# Reading an antibody interface on a carboligase

How does an antibody cover a greasy surface that is ringed with charge? At this site the target offers leucines and isoleucines on a helix and neighboring strands (L51, L55, L58, I62, L82, L83, I106). Around them lie acids (E54, E80, E108, D111) and arginines (R107, R109). A binder has to bury the grease without leaving a charge unpaired.

The target is an ATP-dependent carboligase from Sinorhizobium, possibly one domain of it. The binder is an antibody Fv, made of VH and VL. All structures here are modelled, and every effect on binding comes from a computed interface score, not from an experiment.

Target sequence: MNKCKRRASFVILGFEPSIVPGTIGRLLLAARKGEGLGYVGGCGTGWTEDLSRELRQLLEGIATKTPAVDLKGRGPVFTEPLLVAEIAYSAWTEDGKLRHPSLKGIRERADDATIYELNSSAHIQRGHSVHVSRQRGRPTEEASGVTA

Starting design: VH: QVQLQQSDAELVKPGASVKISCKASGYTFINYYIHWVKQKPEQGLEWIGYIEMLYGNTKYNEKFKGKATLTADKSSSTAYMQLNSLTSEDSAVYFCKMGFGNYWGQGTTLTVSS VL: DIVMTQSQKFMSTSLGNRVSVTCKASQNINDKLAWFQQKPGQSPKTLIYSASRQYSGVPDRFTGSGSGTDFTLTINNVQSEDLAEYFCQQYNSLPYTFGGGTKLEIK

In silico complex, binder last:
Amino acid sequence: MNKCKRRASFVILGFEPSIVPGTIGRLLLAARKGEGLGYVGGCGTGWTEDLSRELRQLLEGIATKTPAVDLKGRGPVFTEPLLVAEIAYSAWTEDGKLRHPSLKGIRERADDATIYELNSSAHIQRGHSVHVSRQRGRPTEEASGVTA
Amino acid sequence: QVQLQQSDAELVKPGASVKISCKASGYTFINYYIHWVKQKPEQGLEWIGYIEMLYGNTKYNEKFKGKATLTADKSSSTAYMQLNSLTSEDSAVYFCKMGFGNYWGQGTTLTVSS
Amino acid sequence: DIVMTQSQKFMSTSLGNRVSVTCKASQNINDKLAWFQQKPGQSPKTLIYSASRQYSGVPDRFTGSGSGTDFTLTINNVQSEDLAEYFCQQYNSLPYTFGGGTKLEIK
């Protein structure tokens, strides 16, 4: 039961600063939800101090006033939803958040088909009443970078 | 601050090859893509392809297969585009661009002149 | 290939005016549309992605709208520094393709 963690990809929504200057305390994460994104919690571990500083510098460079999901708060710095975190986690909480997430890698958001999808039956009951177009291997025209 | 620095302008003869570089600074090992774009006066912009910096995977616009070859040296954070069998139609400004964010190289002017 | 059409090649306006630059896709591209600004002698800069989302540092007077096949970049309160060429680009399907551009002139 506890020997394996699950792995999945989630969009980075932004970060909460750490008390240590120039570093990240938590990455804020989203999964796909219909045609948009849904918040799935934050990840506070899985990086070195060096990666934390590099990532903060990068994320500050793509900060936005228009968060990709409706999240409230003045502590977070929200960012363009252009990066994907590879996350190991143990389970989902009852309120749909990741349990014990740990960062395993970061990549450019490329193919949204590889990003975890919330609209499976377990999360949104009404969302699966129209199940006509669901296909595995659906062409995944890489949306690497929103611009060329 | 993130910056993309491209190699200097080139003046070459038809039939030659050229290799344009694009050096990224400000990152270490976030897996990102470098896109290449061609701009001719009066013809606008054309997407050539991209290369994934960490794994070297590429995608090409079919129009540029055989003309362009994309490579990367992840240890120096540098992407390269080689253009072969040059003709006057290849005279253009070539840009590299990060796949995310608003980071463009300054452009490299290629002039193919007989 | 998805053809991106900007039917307006040139536009002329006065300071403070509102202009709309249009872009039409030959097929549905959902919201996978970006707008670029290129000032004379400079590299392009991304203004808008996902049809309506601004990049950081882009003035609020630049807004994007549309989905599917019809898209608009709106420039409110046009300033002298907005003298540029504006391109749309779809990134829904490979190969990525650009519109032909719209040159904005300020009288």

Residues are numbered sequentially along each chain, not by an antibody scheme. Binder residues are tagged VH or VL. The starting design is the first working design, and each candidate is compared with the working design of its moment.

## 1. VH N31S/F100R with VL R53Y

What follows from these three substitutions? VH N31 pairs backbone to backbone with the target's I106 and E108 and rests on R107. VH F100 covers L58, L83 and E108, and the VL R53 side chain hydrogen-bonds to the backbone of T66.

The candidate is predicted to impair binding severely, and the model finds no reliable placement for it. One plausible factor is the charge of VH R100 beside leucines, but the three changes are not separated. The working design stands.

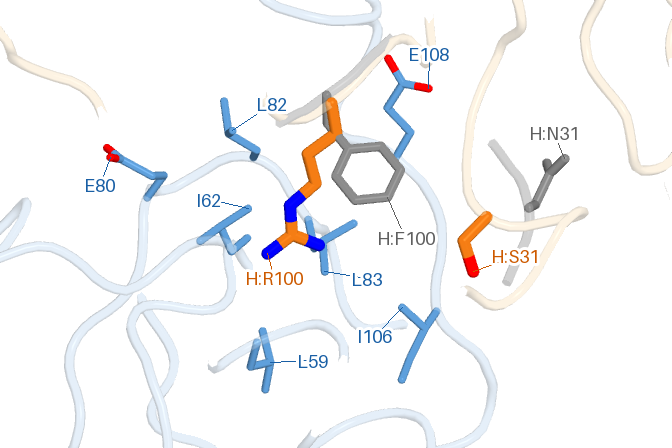
VH N31S and F100R, with the variant laid onto the earlier design's pose; old side chains are gray, new ones orange, and target residues, including L83, I106 and E108, blue. Dashes in these pictures mark polar contacts in a single prediction; the text counts only contacts that most of the models share.

## 2. VH I30V/G99D with VL R53K

Can the interface take a trimmed VH I30, an acid at VH 99 and a lysine at VL 53? VH I30 lies against L58 and I106, VH G99 pairs with V146 through its backbone, and VL R53 bonds to the backbone of T66.

Binding is predicted to be strongly impaired, again without a dependable pose. VH D99 may suffer from the nearby acid E108, though the blame cannot be assigned. Nothing is carried forward.

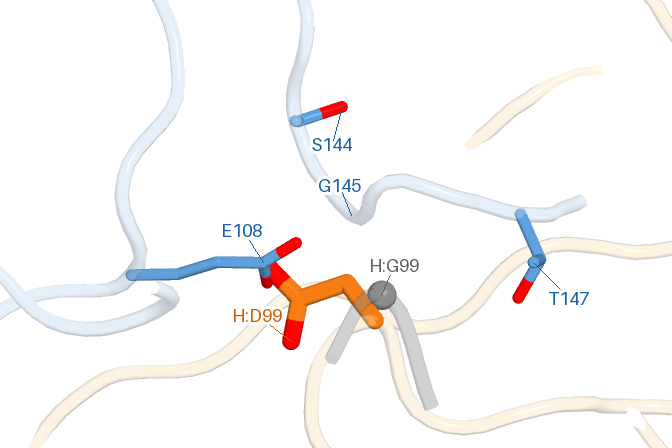
VH G99D, with the variant laid onto the earlier design's pose, near E108, S144, G145 and T147.

## 3. VH Y32F/G99S with VL L94F

What if VH 99 gains a small hydroxyl instead, while VH Y32 loses one and VL L94 becomes aromatic? VH Y32 only grazes E108, VL L94 only grazes E141 and E142, and VH G99 still pairs with V146.

This candidate is predicted to impair binding, so the working design is unchanged. VH S99 bonds to E108, and its backbone pairing moves to T147. VL F94 now lies against E141 and E142. These contacts look richer, and they do not explain the decline.

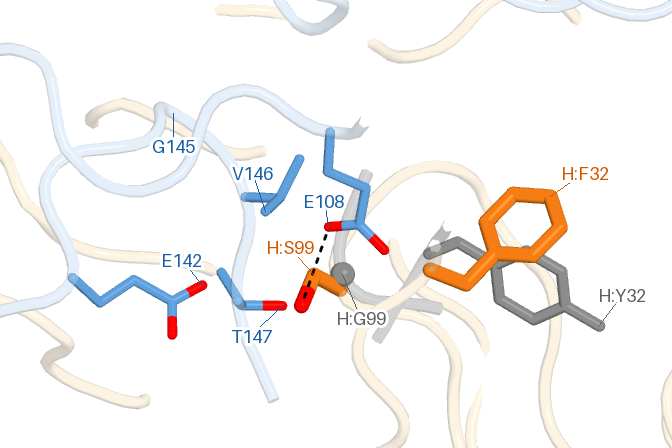
VH Y32F and G99S, with E108, E142, G145, V146 and T147 of the target.

## 4. VH G101L with VL S56T

How does the site respond to a leucine at VH 101 and one extra methyl at VL 56? VH G101 has only marginal contact with L82 and T147. The VL S56 side chain bonds to the backbone of A63, and its own backbone bonds to E80.

Binding is predicted to improve, and both substitutions enter the working design. VH L101 covers I62 and L82, while its backbone bonds to E108. VL T56 reaches the backbone of I62 and A63 as well as E80. VH F100 leaves L58 and L83. Added greasy contact probably helps, though the pair was tested together.

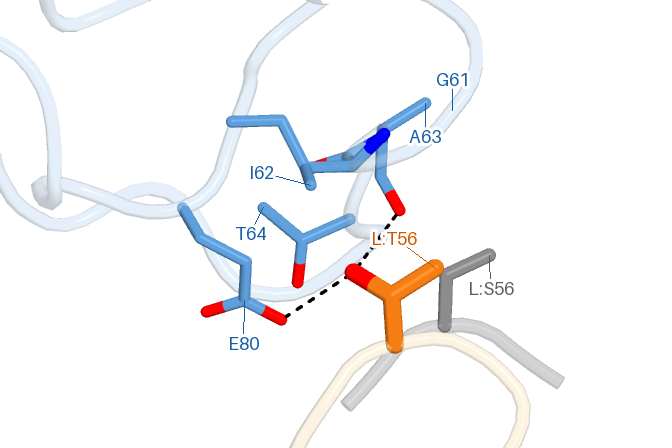
VL S56T, near G61, I62, A63, T64 and E80.

## 5. VH F100T with VL Y49R/Y91R

What changes when one aromatic gives way to threonine and two tyrosines to arginine? VH F100 now touches L82, E108, R109, A110 and V146. VL Y49 bonds to E80 and lies on L82 and A148, and VL Y91 rests on V146.

The candidate is predicted to improve binding, and all three substitutions are kept. The pose shifts. The VH T100 side chain bonds to E108 and to the backbone of L82, VL R49 forms a salt bridge with E80, and VL R91 forms one with D111. VH L101 also extends onto L58 and L83. Pairing arginines with acids is a likely contributor.

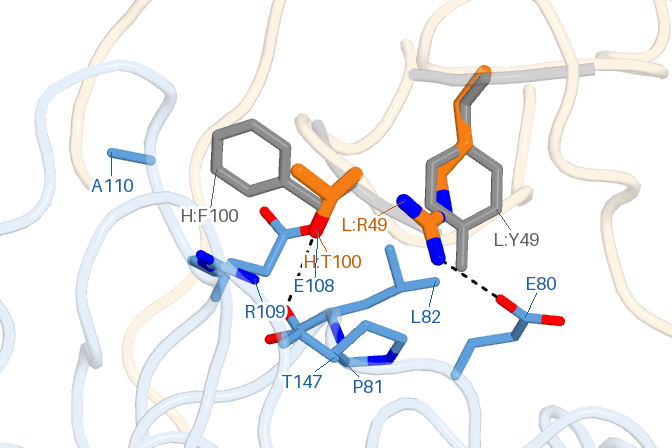
VH F100T and VL Y49R, near E80, P81, L82, E108, R109, A110 and T147.

## 6. VH L101G with VL R49Y

Does the working design depend on VH L101 and VL R49? The leucine touches L58, I62, L82, L83 and E108, with a backbone bond to E108. The arginine pairs with E80 and lies along P81 and L82.

Reverting both is predicted to impair binding greatly, and the pose is no longer trustworthy. Glycine has no side chain to cover those greasy residues, which is the likelier cause, but this candidate alone cannot prove it. The working design keeps both residues.

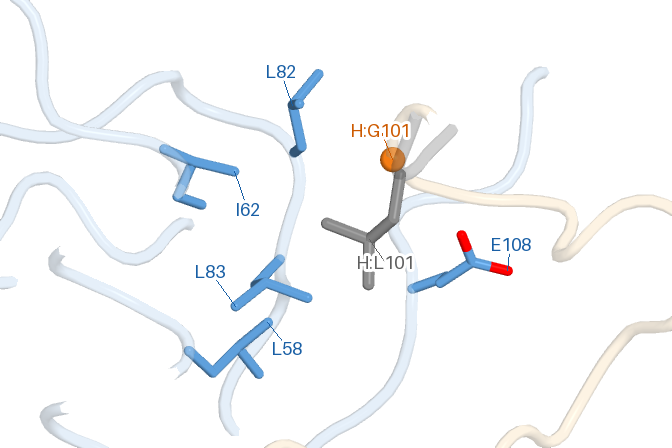
VH L101G, with the variant laid onto the earlier design's pose, near L58, I62, L82, L83 and E108.

## 7. VH F29V/I30D/Y33F

How much rests on the first VH loop? VH F29 covers L51, E54, L55 and L58, and VH I30 lies on L58 and I106. VH Y33 touches E108 and A110 and makes a backbone bond to E108.

Binding is predicted to be heavily impaired, so the loop stays as it was. VH V29 moves to I106 and R107, and VH D30 bonds to the backbone of I106. VH F33 retains only its backbone bond. The likely cost is lost greasy cover over the helix, shared among the changes in some unknown proportion.

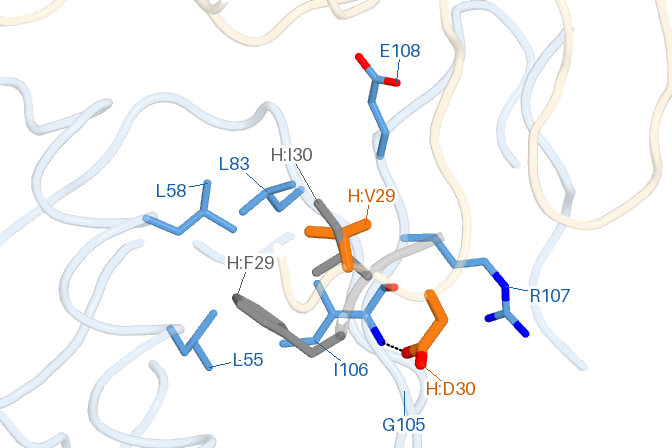
VH F29V and I30D, near L55, L58, L83, I106, R107 and E108.

## 8. VH T100E with VL R91Y

Would a longer, acidic side chain serve at VH 100, with tyrosine back at VL 91? VH T100 bonds to E108 and to the backbone of L82, and VL R91 holds D111 in a salt bridge.

The prediction is impaired binding, and the working design remains. VH E100 turns to the backbone of G145 while still lying near L82 and E108. VL Y91 rests on V146, leaving D111 without its arginine. An acid close to E108 and a broken salt bridge are both plausible costs.

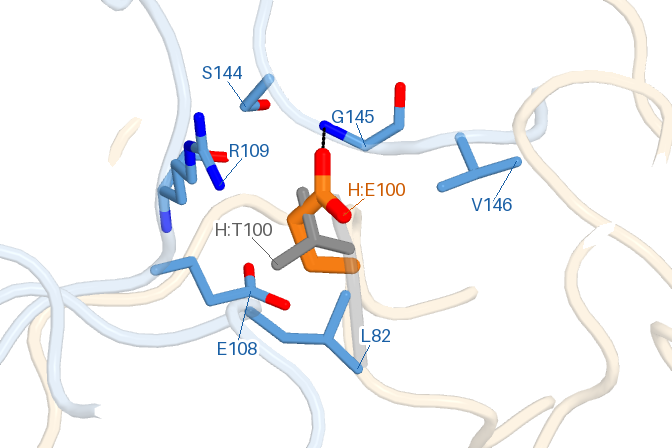
VH T100E, near L82, E108, R109, S144, G145 and V146.

## 9. VH N31F/Y33R with VL R91G

What if VH 31 becomes greasy, VH 33 positive and VL 91 bare? VH N31 makes backbone pairs with I106 and E108, VH Y33 lies by E108 and A110, and VL R91 pairs with D111.

A large impairment of binding is predicted, and no change is adopted. VH F31 does cover L58, L83 and I106, but its backbone pairs are gone and VH F29 slips off L55 and L58. VH R33 finds E86 yet sits near R107, a like charge that may offset the gain. VL G91 reaches nothing.

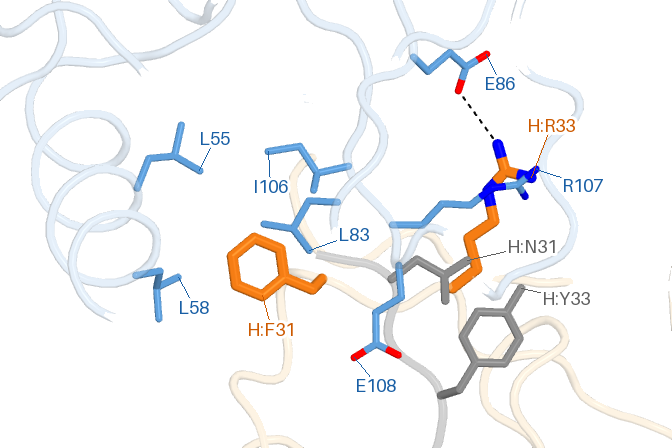
VH N31F and Y33R, near L55, L58, L83, E86, I106, R107 and E108.

## 10. VH I30Y with VL Y96K

Can a larger aromatic replace VH I30 while lysine replaces VL Y96? The isoleucine lies on L58 and I106, and the tyrosine bonds to D111.

The pair is predicted to impair binding strongly, and the working design holds. VH Y30 touches more than before: L58, L83, I106 and E108. VL K96 merely grazes T147, so the bond to D111 is lost, and VH L101 leaves L58. Those losses may matter, but the contacts do not fully account for so large a drop.

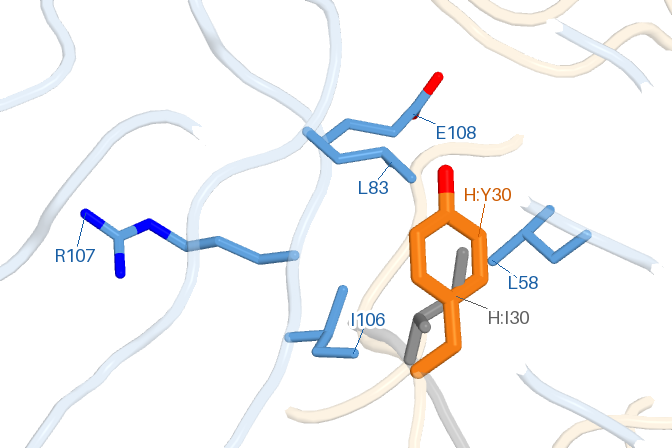
VH I30Y, near L58, L83, I106, R107 and E108.

## 11. VH Y33I with VL T56S/R91Y

What do an aliphatic VH 33, a serine at VL 56 and a tyrosine at VL 91 do together? VH Y33 touches E108 and A110, VL T56 bonds to the backbone of I62 and A63, and VL R91 pairs with D111.

Binding is predicted to be impaired, so none is retained. VH I33 keeps its backbone bond to E108, VL S56 bonds to the backbone of G61, and VL Y91 moves to G145 and V146. VH L101 also loses I62 and L82. Less greasy contact and a missing salt bridge may both contribute.

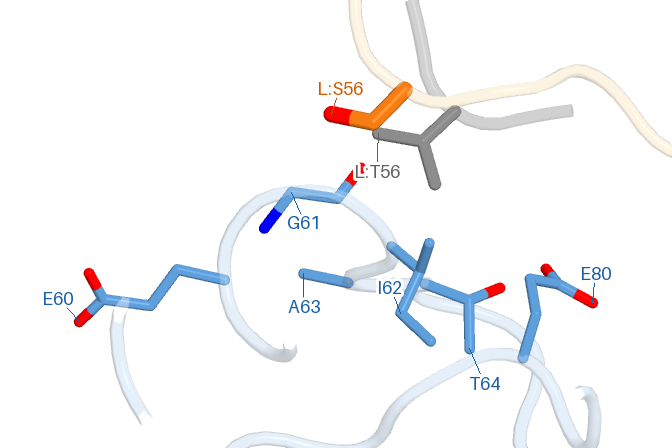
VL T56S, near E60, G61, I62, A63, T64 and E80.

## 12. VL R49Y/T56S

What if only these two VL positions revert? VL R49 pairs with E80 and lies on P81 and L82. VL T56 touches G61 and I62 and bonds to the backbone of I62 and A63.

Predicted binding is essentially unchanged, and the working design is retained. VL Y49 still bonds to E80, and VL S56 still bonds to the backbone of A63. Both replacements can hydrogen-bond, which probably explains the tolerance.

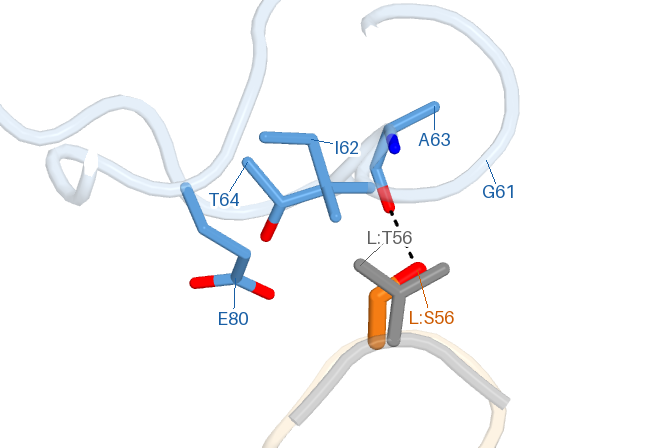
VL T56S, near G61, I62, A63, T64 and E80.

## 13. VH N31Y/Y32K/L101Y

Will bulk at VH 31, charge at VH 32 and an aromatic at VH 101 be accepted? VH N31 keeps its backbone pairs with I106 and E108, VH Y32 lies on E108, and VH L101 spans L58, I62, L82 and L83.

The candidate is predicted to impair binding severely, with no dependable placement. Tyrosine is bulkier and more polar than leucine, so it may suit the greasy contacts at VH 101 poorly, but the other changes could share the cost. The working design is untouched.

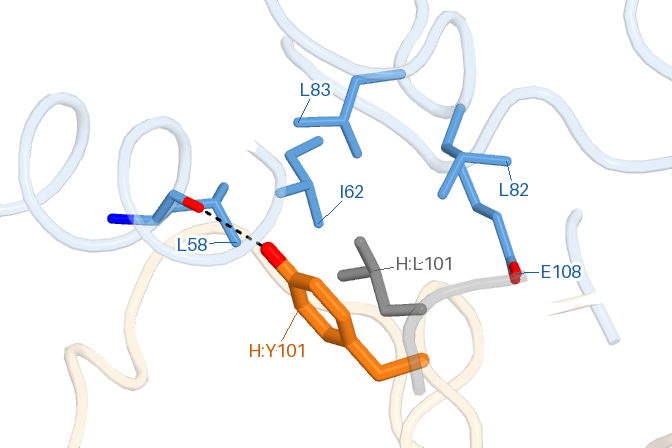
VH L101Y, near L58, I62, L82, L83 and E108.

## 14. VH I30F/L101G with VL R91Y

Can phenylalanine at VH 30 make up for glycine at VH 101 and tyrosine at VL 91? VH I30 covers L58 and I106, VH L101 spans the greasy center, and VL R91 pairs with D111.

Binding is predicted to be impaired by a wide margin, and the pose is unreliable. As in candidate 6, VH L101 is missing, which is the probable common cause. All three residues stay as they were.

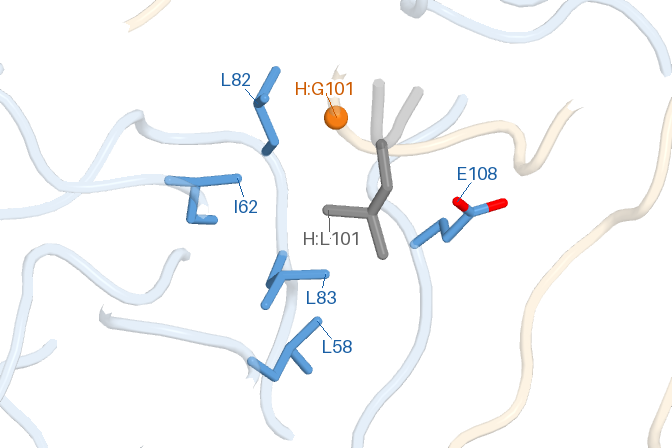
VH L101G, near L58, I62, L82, L83 and E108.

## 15. VH Y33R with VL Y55D

What if both tyrosines become charged? VH Y33 lies by E108 and A110 and makes a backbone bond to E108, while VL Y55 rests on L82.

This is predicted to impair binding strongly, and the working design persists. VH R33 forms a salt bridge with D112, but VL D55 contacts nothing, and VH T100 loses its side-chain bonds to E108 and L82. An acid is a poor partner for L82, which may be part of the cost.

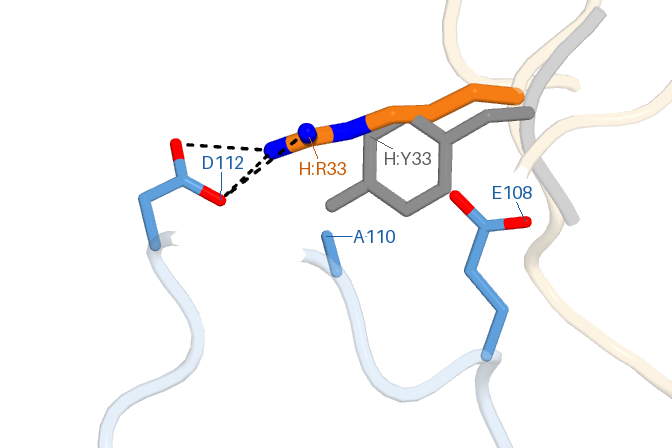
VH Y33R, near E108, A110 and D112.

## 16. VH Y32H/L101D with VL R91S

How does an acid fare at VH 101, alongside histidine at VH 32 and serine at VL 91? VH Y32 lies on E108, VH L101 covers the leucines and I62, and VL R91 pairs with D111.

The prediction is impaired binding, and nothing is carried forward. VH H32 and VH D101 make no lasting contact, and VL S91 only skims G145 and T147. An acid is ill suited to greasy neighbors and to nearby E108, a likely factor here.

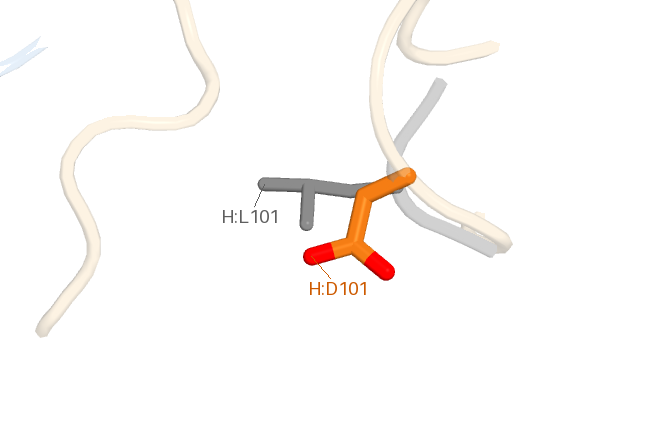
VH L101D, with the old binder laid onto the new pose; no target residue is close enough to be drawn.

## 17. VH I30F/L54N with VL R53H

What does phenylalanine at VH 30 do when VH L101 is present? VH I30 lies on L58 and I106. VH L54 and VL R53 have no lasting contact with the target in the working design.

Binding is predicted to improve, and all three substitutions are adopted. VH F30 covers L58 and I106 and adds E108, while VH N54 and VL H53 still touch nothing. VH T100 leaves L82 and VH L101 leaves L58. The wider aromatic face is a reasonable explanation, though the other two changes are not excluded.

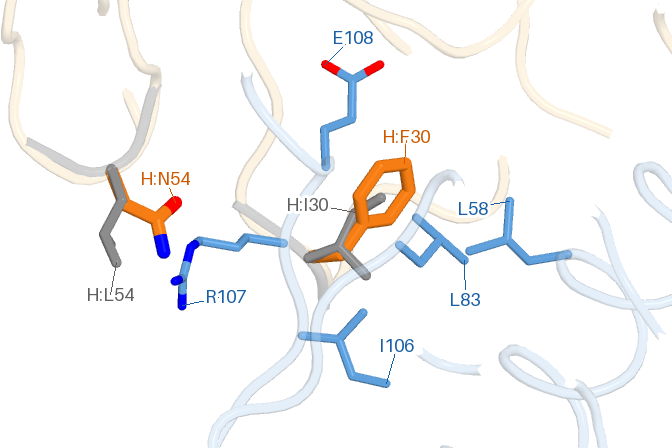
VH I30F and L54N, near L58, L83, I106, R107 and E108.

## The design that results

The best design overall is the one reached with candidate 17. It differs from the start by VH I30F, L54N, F100T and G101L and by VL Y49R, R53H, S56T and Y91R. Its binding is predicted to be much stronger than that of the starting design.

Final design: VH: QVQLQQSDAELVKPGASVKISCKASGYTFFNYYIHWVKQKPEQGLEWIGYIEMNYGNTKYNEKFKGKATLTADKSSSTAYMQLNSLTSEDSAVYFCKMGTLNYWGQGTTLTVSS VL: DIVMTQSQKFMSTSLGNRVSVTCKASQNINDKLAWFQQKPGQSPKTLIRSASHQYTGVPDRFTGSGSGTDFTLTINNVQSEDLAEYFCQQRNSLPYTFGGGTKLEIK

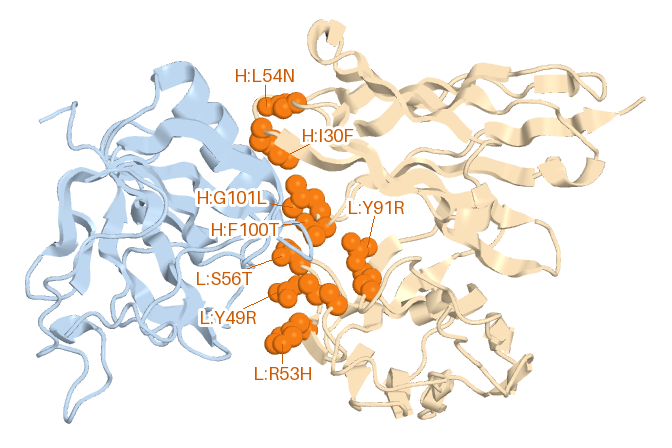
The whole final complex, with the target pale blue, the binder pale orange, and side chains that differ from the start shown as orange spheres.

## What this target wants from a binder

The predictions favor a greasy center. VH 101 wants leucine: glycine, tyrosine and aspartate all appear only in impaired candidates once leucine is in place. VH F29 covers the helix, and its one replacement, valine, came in an impaired set. VH 30 favors phenylalanine or isoleucine; valine, aspartate and tyrosine appear only in impaired sets, and even phenylalanine did not rescue the loss of VH L101.

Around that center, polar groups should match the target's. VH 100 favors threonine, which bonds to E108, over the charged arginine or glutamate. VL 91 favors arginine, which pairs with D111. VL 49 can be arginine or tyrosine, since both reach E80, and VL 56 accepts serine or threonine.

VH N31, VH G99 and VH Y33 are best left alone: every candidate that changed them was predicted to be worse, though always with other substitutions present. VL Y96 and VL Y55 deserve the same caution, on the evidence of one candidate each.

What to avoid is an acid near E108 or among the leucines, and a new charge that gives up existing contacts to find a partner. Extra contacts alone are no guarantee, as candidates 3 and 10 show.